Client: My target is an endolysin with this sequence: MQTVNYEIIKQFEGLRLEAYKCPADVWTIGYGHTNKVKPGDVITEGEADILLALDVQEAERAVGSYVDVVINQNQFDALVSFVYNLGSGNFKSSTLLKKLNQGDYLGAANEFQRWNRAGGKVLRGLVRRREAEANLFIGVKA

The starting design is a 64-residue minibinder: QSSAFIPVEDDEELDEILGPDSDDGQFFALLKAAAEKTGSPNGPLSEEELAAVREAYARSIASA

Predicted complex (target, then binder):
């Protein structure tokens, strides 16, 4: 079983140590953690790391369940970041997954760029995140 | 609810969003070209392709 490297997720989710309301009016803390968060909650950076590891387990399971081909650690980390952000449903239906399961790794890498809109709006943060995920997926270091 | 993700399916629209002359657009254009040329589904990039992709990515993060 591969162990995910959370650094790309930390880069793009940001860290908040005090509970805040996200734009969807949900109490949030850490790296996007929402379960059982109350106003006034405060956590340490170490606690945020633990919450992230627990929250990422669902994305890890989805990648392991839906990917039918051999992938390396970089590819696993990129896909887990992708699923964590988009949800397993979007991943399951994606052309990215279809190409990947056909053994078309470069074709799959080229599919990350399509996922740059949320709520019908292009978000430059998503463009940058998909580029970082694609770069990690192909093993290119900056 | 308000975080619904919708993929861009039209390649021309995608090019307009990314900007073909932008560093982001150049990065993905290199990946697309490599994917179209390779006969190997597992296709490692050639040294030349890898160097080009590395440079394009480095430029994109430097311009961010």
């Amino acid at each position: 079983m591969q162990t995910v490297n959370y650094e790309i997720i930390k880069q793009f989710e940001g860290l908040r140590l005090e509970a805040y309301k996200c734009p969807a009016d949900v109490w949030t803390i850490g790296y996007g953690h929402t379960n059982k968060v109350k106003p006034g909650d405060v956590i340490t950076e170490g606690e945020a790391d633990i919450l992230l590891a627990l929250d990422v387990q669902e994305a890890e399971r989805a990648v392991g369940s839906y990917v039918d081909v051999v992938i390396n650690q970089n590819q696993f980390d990129a896909l887990v970041s992708f699923v964590y952000n988009l949800g397993s449903g979007n991943f399951k239906s994606s052309t990215l997954l279809k190409k990947l399961n056909q053994g078309d790794y470069l074709g799959a890498a080229n599919e990350f760029q399509r996922w740059n809109r949320a709520g019908g709006k292009v978000l430059r943060g998503l463009v940058r995140r998909r580029e970082a995920e694609a770069n990690l997926f192909i093993g290119v270091k900056a | 609810q308000s975080s619904a993700f919708i993929p861009v399916e039209d390649d021309e629209e995608l090019d307009e969003i990314l900007g073909p002359d932008s560093d982001d657009g150049q990065f993905f254009a290199l990946l697309k070209a490599a994917a179209e040329k390779t006969g190997s589904p597992n296709g490692p990039l050639s040294e030349e392709e890898l160097a080009a992709v590395r440079e394009a990515y480095a430029r994109s993060i430097a311009s961010a």

Where does it sit?

Consultant: The binder's opening loop runs along target residues Arg114 to Gly119. Its first helix meets Gln113, Arg114 and Val122, its second reaches Leu106 and the stretch from Glu131 to Ile138, and its third lies by Glu131 and Val140. Residues numbered above 64 are always the target's, and replacements are always in the binder. All structures and outcomes here are computed predictions, not assay results.

Client: What happens with Ala4 to Phe and Ala64 to Gln?

Consultant: Predicted binding is improved. Phe4 keeps the backbone hydrogen bond to Gly119 and adds packing against the target's Ala24, Ala118 and Gly119. Gln64 rests against Arg128, which alanine only grazed. Either larger side chain could help by covering more surface, and both are carried forward.

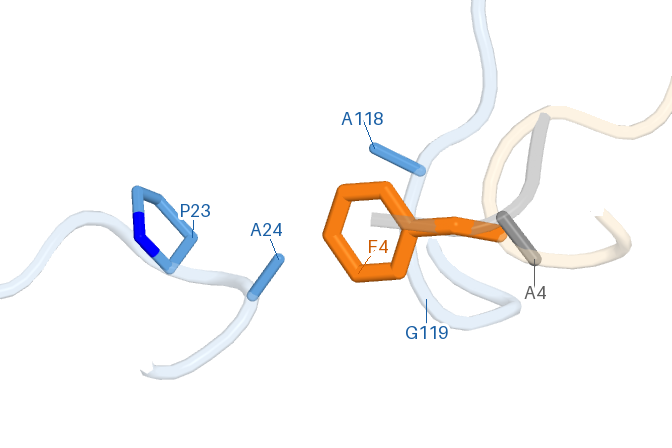
Ala4 to Phe beside target Ala24, Ala118 and Gly119, with the old side chain gray, the new one orange and target residues blue. In every panel, a dashed line is a polar contact in that particular model; the discussion ignores those that don't recur across predictions.

Client: And Val8 to Glu with Val53 to Gln?

Consultant: This candidate ranks far lower than the best design so far. Val8 lay against Arg117 while its backbone hydrogen-bonded to Arg114, and Val53 touched Ile138. Polar side chains may suit these spots poorly, but the candidate cannot be placed reliably, so its contacts are unknown.

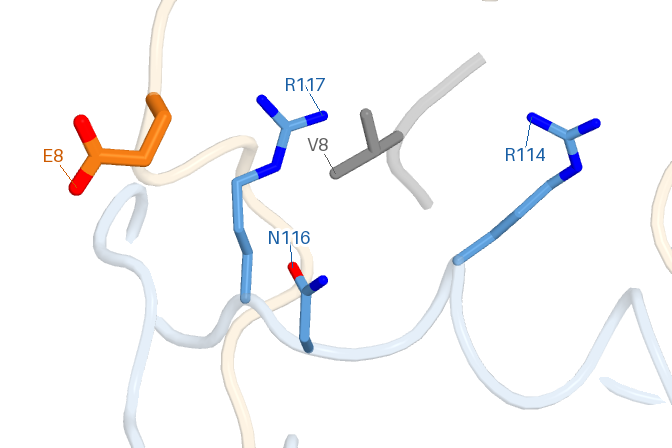
Val8 to Glu, overlaid on the earlier pose, near target Arg114, Asn116 and Arg117.

Client: What about Tyr57 to Ile and Gln64 to Asp?

Consultant: Predicted affinity is lower. The tyrosine ring spanned Glu131, Ala132 and Asn135, whereas isoleucine only brushes Ile138. Asp64 loses Arg128, and binder Ser60 loses its hydrogen bond to Glu131. The shorter side chains probably cannot reach as far.

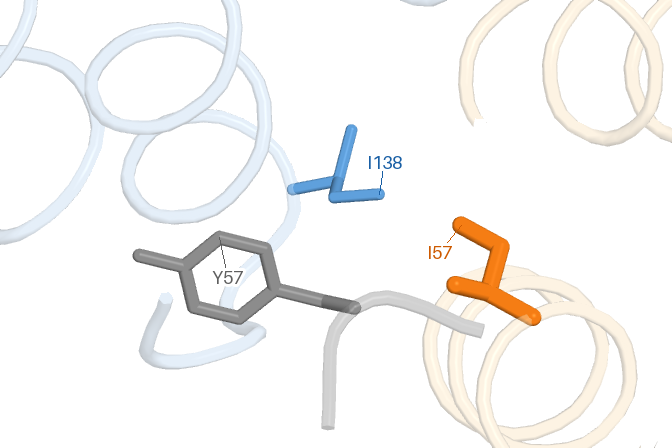
Tyr57 to Ile near target Ile138, with the old binder overlaid on the new pose.

Client: How do Asp23 to Glu and Phe28 to Arg fare?

Consultant: The pair is predicted to be deleterious. Phe28 nestled against Gln113, Glu131 and Ala134; arginine gives that up and brings a positive charge near Arg114. Binder Asp24 also loses its salt bridge to Arg124. Asp23 hardly met the target, so position 28 is the likelier cause, though it isn't isolated.

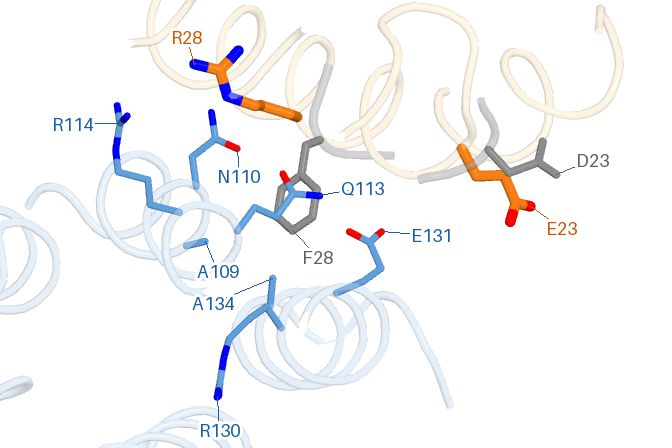
Phe28 to Arg and Asp23 to Glu, with target Gln113, Arg114, Glu131 and Ala134.

Client: What does Ala35 to Lys do?

Consultant: Predicted binding is greatly reduced. Ala35 sat against Leu106, and with lysine no dependable arrangement emerges. A long, charged side chain probably fits badly where a methyl group met a hydrophobic surface.

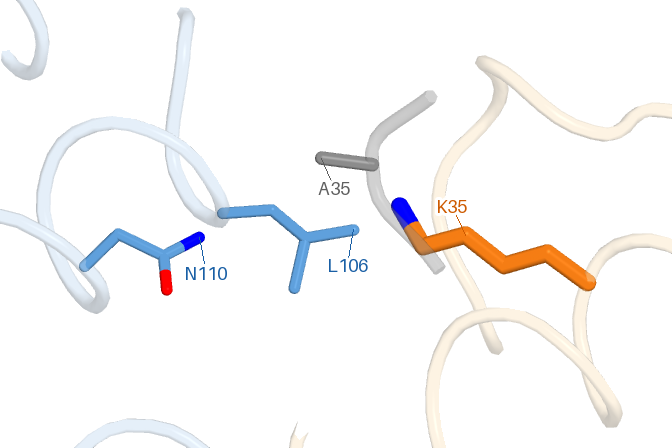
Ala35 to Lys, overlaid on the earlier pose, beside target Leu106 and Asn110.

Client: And Ile17 to Thr?

Consultant: It ranks far lower. Ile17 leaned on Val122, with its backbone hydrogen-bonded to Arg124. The new binding position is uncertain, but threonine is smaller and more polar, so lost hydrophobic contact is a reasonable inference.

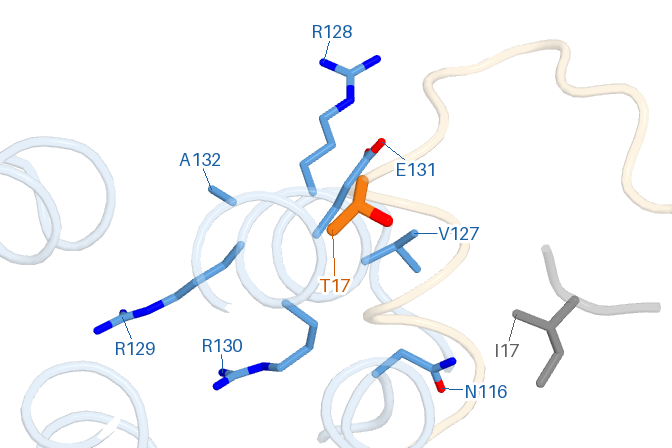
Ile17 to Thr, overlaid on the earlier pose, with target Asn116 and Val127 through Ala132.

Client: What about Leu50 to Ala?

Consultant: That replacement is predicted to be beneficial, and it is kept. Leucine pressed against Val140, while alanine only skims it. Less bulk might let the third helix settle more comfortably, but the contacts don't explain the gain.

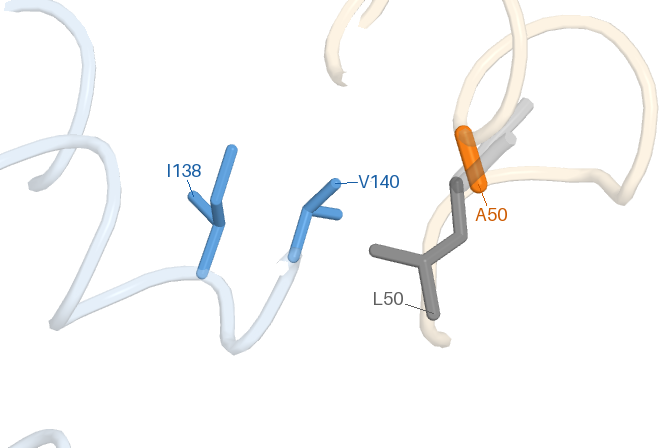
Leu50 to Ala beside target Ile138 and Val140.

Client: How does Leu18 to Phe compare?

Consultant: Predicted affinity is lower, so leucine stays. Both side chains meet Gln113 and Val127, leaving no obvious cause. The larger, rigid ring may simply fit the space less well.

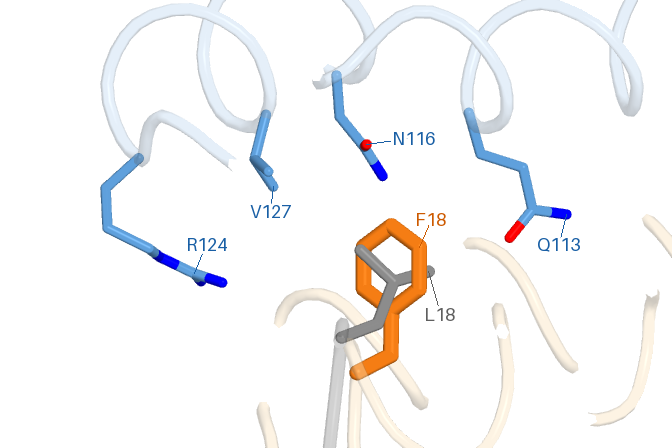
Leu18 to Phe near target Gln113 and Val127.

Client: And Lys32 to Thr with Arg54 to Leu?

Consultant: Predicted binding is sharply reduced, with no trustworthy placement of the binder. Lys32 only grazed Asn110, but Arg54 lay along Val140, Lys141 and Ala142. Losing that long side chain at the target's tail is the more plausible cause, although either replacement could contribute.

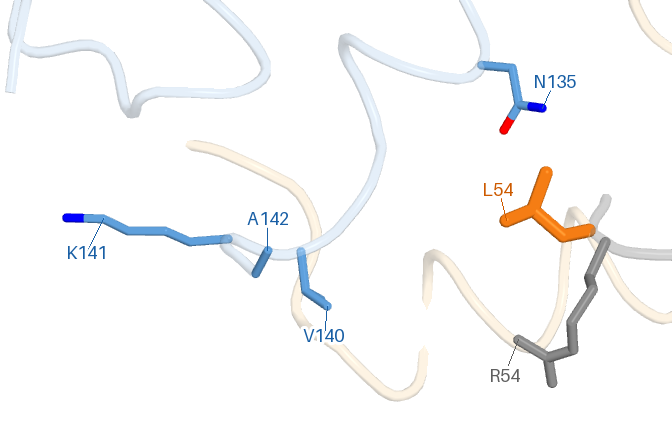
Arg54 to Leu beside target Val140, Lys141 and Ala142.

Client: What comes of Asp24 to Ala and Pro44 to Gln?

Consultant: This candidate ranks higher and becomes the best design so far. Binder Asp24 formed a salt bridge with Arg124 and touched Val127, but also sat near the negative Glu131. Alanine makes only faint contact with Val127 and Glu131, and relief of the repulsion may outweigh the lost bridge. Gln44 brushes Leu106, where proline had no lasting contact, so the credit can't be assigned.

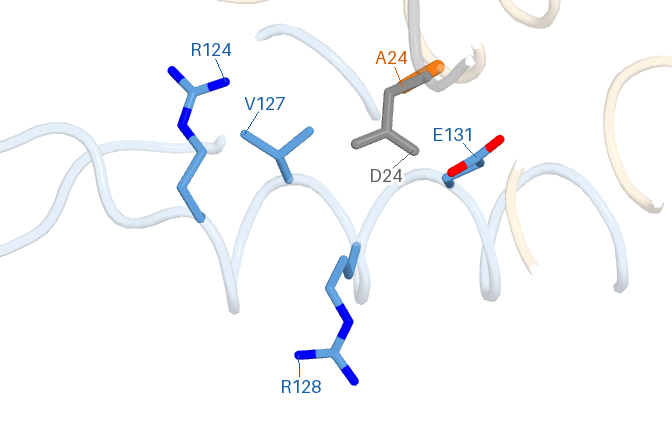
Asp24 to Ala among target Arg124, Val127, Arg128 and Glu131.

Client: What about Phe4 to Ile and Ile6 to Glu?

Consultant: Predicted binding is essentially unchanged, and neither is adopted. Ile4 keeps Ala118 and the backbone bond to Gly119 but covers less surface. Glu6 loses a backbone bond to Arg117, while binder Phe5 gains contact with Asn85. These positions appear to allow some variation, unless opposing effects cancel.

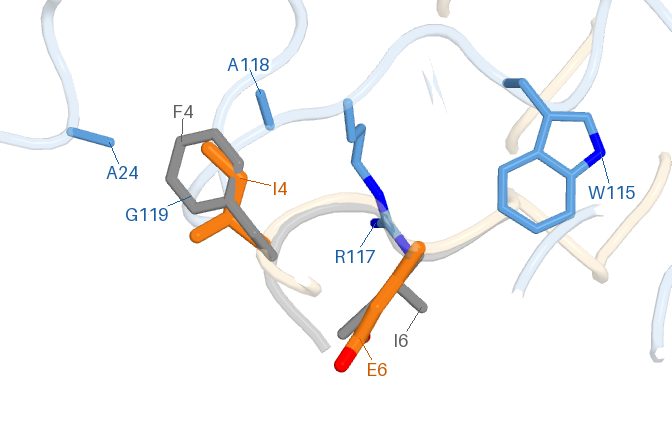
Phe4 to Ile and Ile6 to Glu, with target Ala24, Trp115, Arg117, Ala118 and Gly119.

Client: Suppose Val8 to Pro is paired with Phe28 to Arg?

Consultant: Predicted affinity is much lower. Proline has no backbone NH to donate, and position 8 loses its hydrogen bonds with Arg114. Binder Phe5 comes away from Ala118 and Leu126. Arg28 bonds to the backbone of Asn110, but again sacrifices the ring's packing and sits near Arg114. The drop exceeds that of the earlier Arg28 candidate, suggesting that proline adds its own cost.

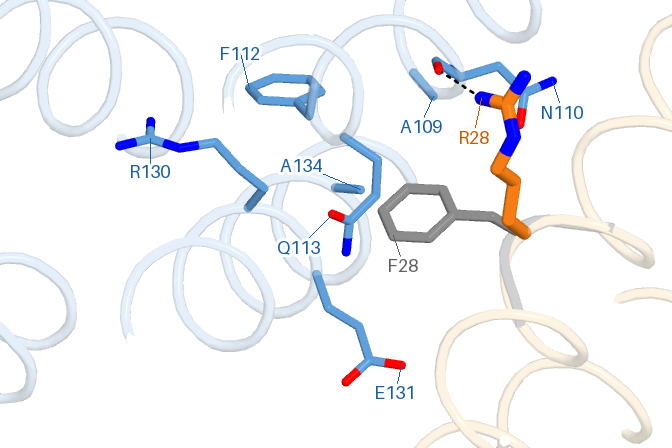
Phe28 to Arg near target Asn110, Gln113, Glu131 and Ala134.

Client: And Glu9 to Lys with Ile17 to Phe?

Consultant: The candidate ranks lower. Position 9 keeps its backbone bond to Arg114, although lysine brings positive charge to an arginine-rich region. Phe17 still meets Val122 but loses the backbone bond to Arg124. Charge, shape or both could be responsible.

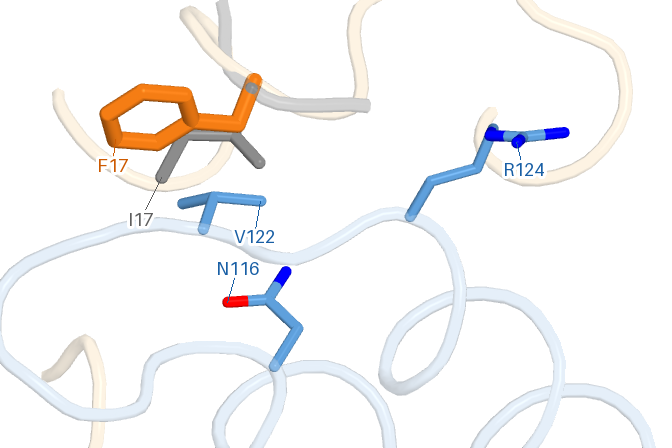
Ile17 to Phe beside target Asn116, Val122 and Arg124.

Client: How about Phe4 to Asn and Pro7 to Gln?

Consultant: Together they are predicted to be deleterious. Asn4 retains only the backbone bond to Gly119. Gln7 still lies against Arg114 and Trp115, and trades proline's backbone bond to Arg117 for hydrogen bonds to Trp115 and the backbone of Thr95. Those may not repay the loss of aromatic packing or of proline's rigidity.

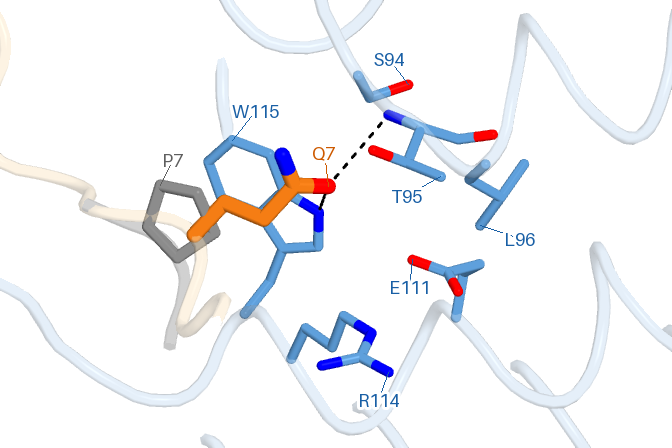
Pro7 to Gln near target Thr95, Arg114 and Trp115.

Client: What does Leu31 to Ala do?

Consultant: Predicted binding is greatly reduced, and the binder's placement becomes unreliable. Leu31 bridged Ala109 and Ile138, and alanine is probably too short to fill that hydrophobic space.

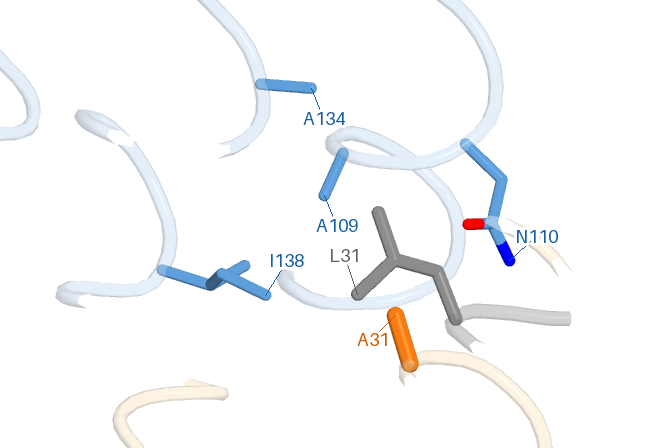
Leu31 to Ala with target Ala109, Asn110, Ala134 and Ile138.

Client: And Leu14 to Glu with Gln44 to Lys?

Consultant: That pair ranks far lower. Leu14 rested on Gln113 and Arg114, while glutamate holds no stable contact. The binder shifts, and its Phe4 leaves Ala118 and Gly119. Position 44 only brushes Leu106 either way, which points to the lost leucine. A nearby arginine does not guarantee an acidic residue a salt bridge.

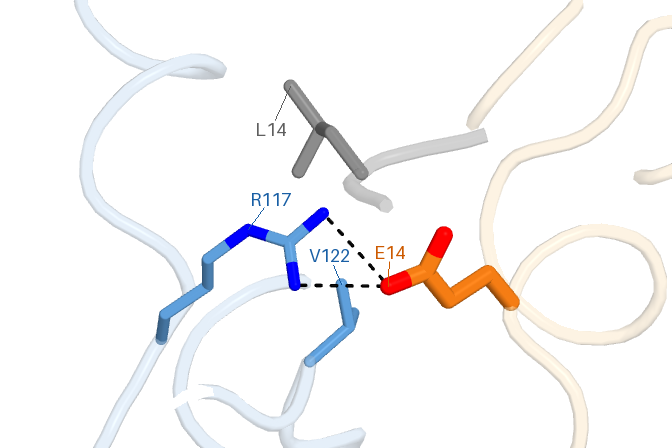
Leu14 to Glu near target Arg117 and Val122, with the old binder overlaid on the new pose.

Client: What about Asp23 to Arg and Arg54 to Val?

Consultant: Predicted affinity is much lower. Position 23 remains at the fringe of Glu131. Val54 reaches only Val140, giving up Lys141, Ala142 and the hydrogen bond to the backbone of Lys141. Binder Tyr57 gains a hydrogen bond to Glu131 but leaves Ala132 and Asn135, and binder Ser60 loses its bond to Glu131. This again suggests that arginine's reach matters, though position 54 never changes alone.

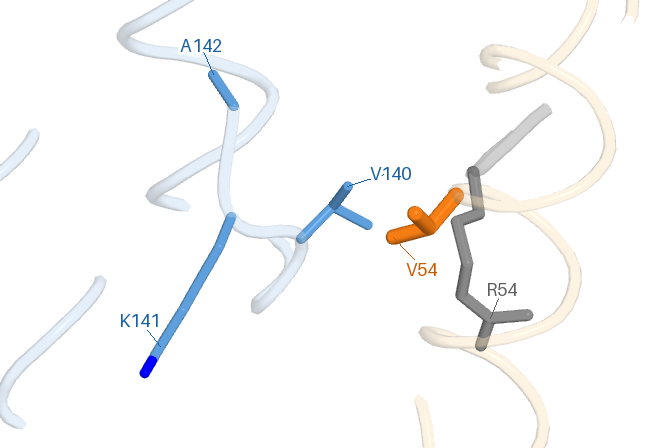
Arg54 to Val beside target Val140, Lys141 and Ala142.

Client: Which design is best overall?

Consultant: It carries Ala4 to Phe, Asp24 to Ala, Pro44 to Gln, Leu50 to Ala and Ala64 to Gln. It ranks far higher than the start, and its interface is predicted with confidence: QSSFFIPVEDDEELDEILGPDSDAGQFFALLKAAAEKTGSPNGQLSEEEAAAVREAYARSIASQ

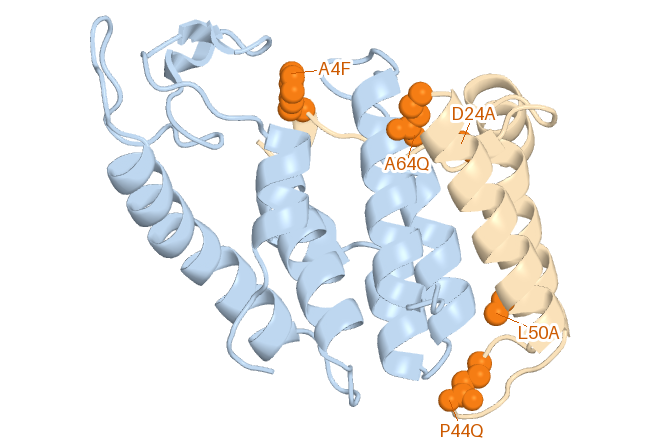
The whole final complex, with the target pale blue, the binder pale orange and side chains that differ from the start as orange spheres.

Client: So what does this target want from a binder?

Consultant: The predictions favor hydrophobic side chains of suitable size on the binder's helices. Single replacements give the clearest evidence: Ile17 against Val122, Leu18 by Gln113, Leu31 between Ala109 and Ile138, and a small Ala35 against Leu106. Alanine is also preferred to leucine at position 50. Paired replacements suggest keeping Leu14, aromatic rings at 28 and 57, and the long Arg54 along the target's tail.

In the binder's opening loop, they favor a hydrophobic residue at 4, with Pro7 and Val8 maintaining backbone bonds to Arg117 and Arg114. The best design also sets Phe5 against Trp115 and pairs Asp11 and Glu13 with those arginines, though these three binder positions are never varied.

The predictions argue against charge at binder positions 14, 28 and 35, proline at 8, smaller side chains at 17 and 31, a bulky ring at 18, and possibly an acidic residue at 24, close to the target's Glu131.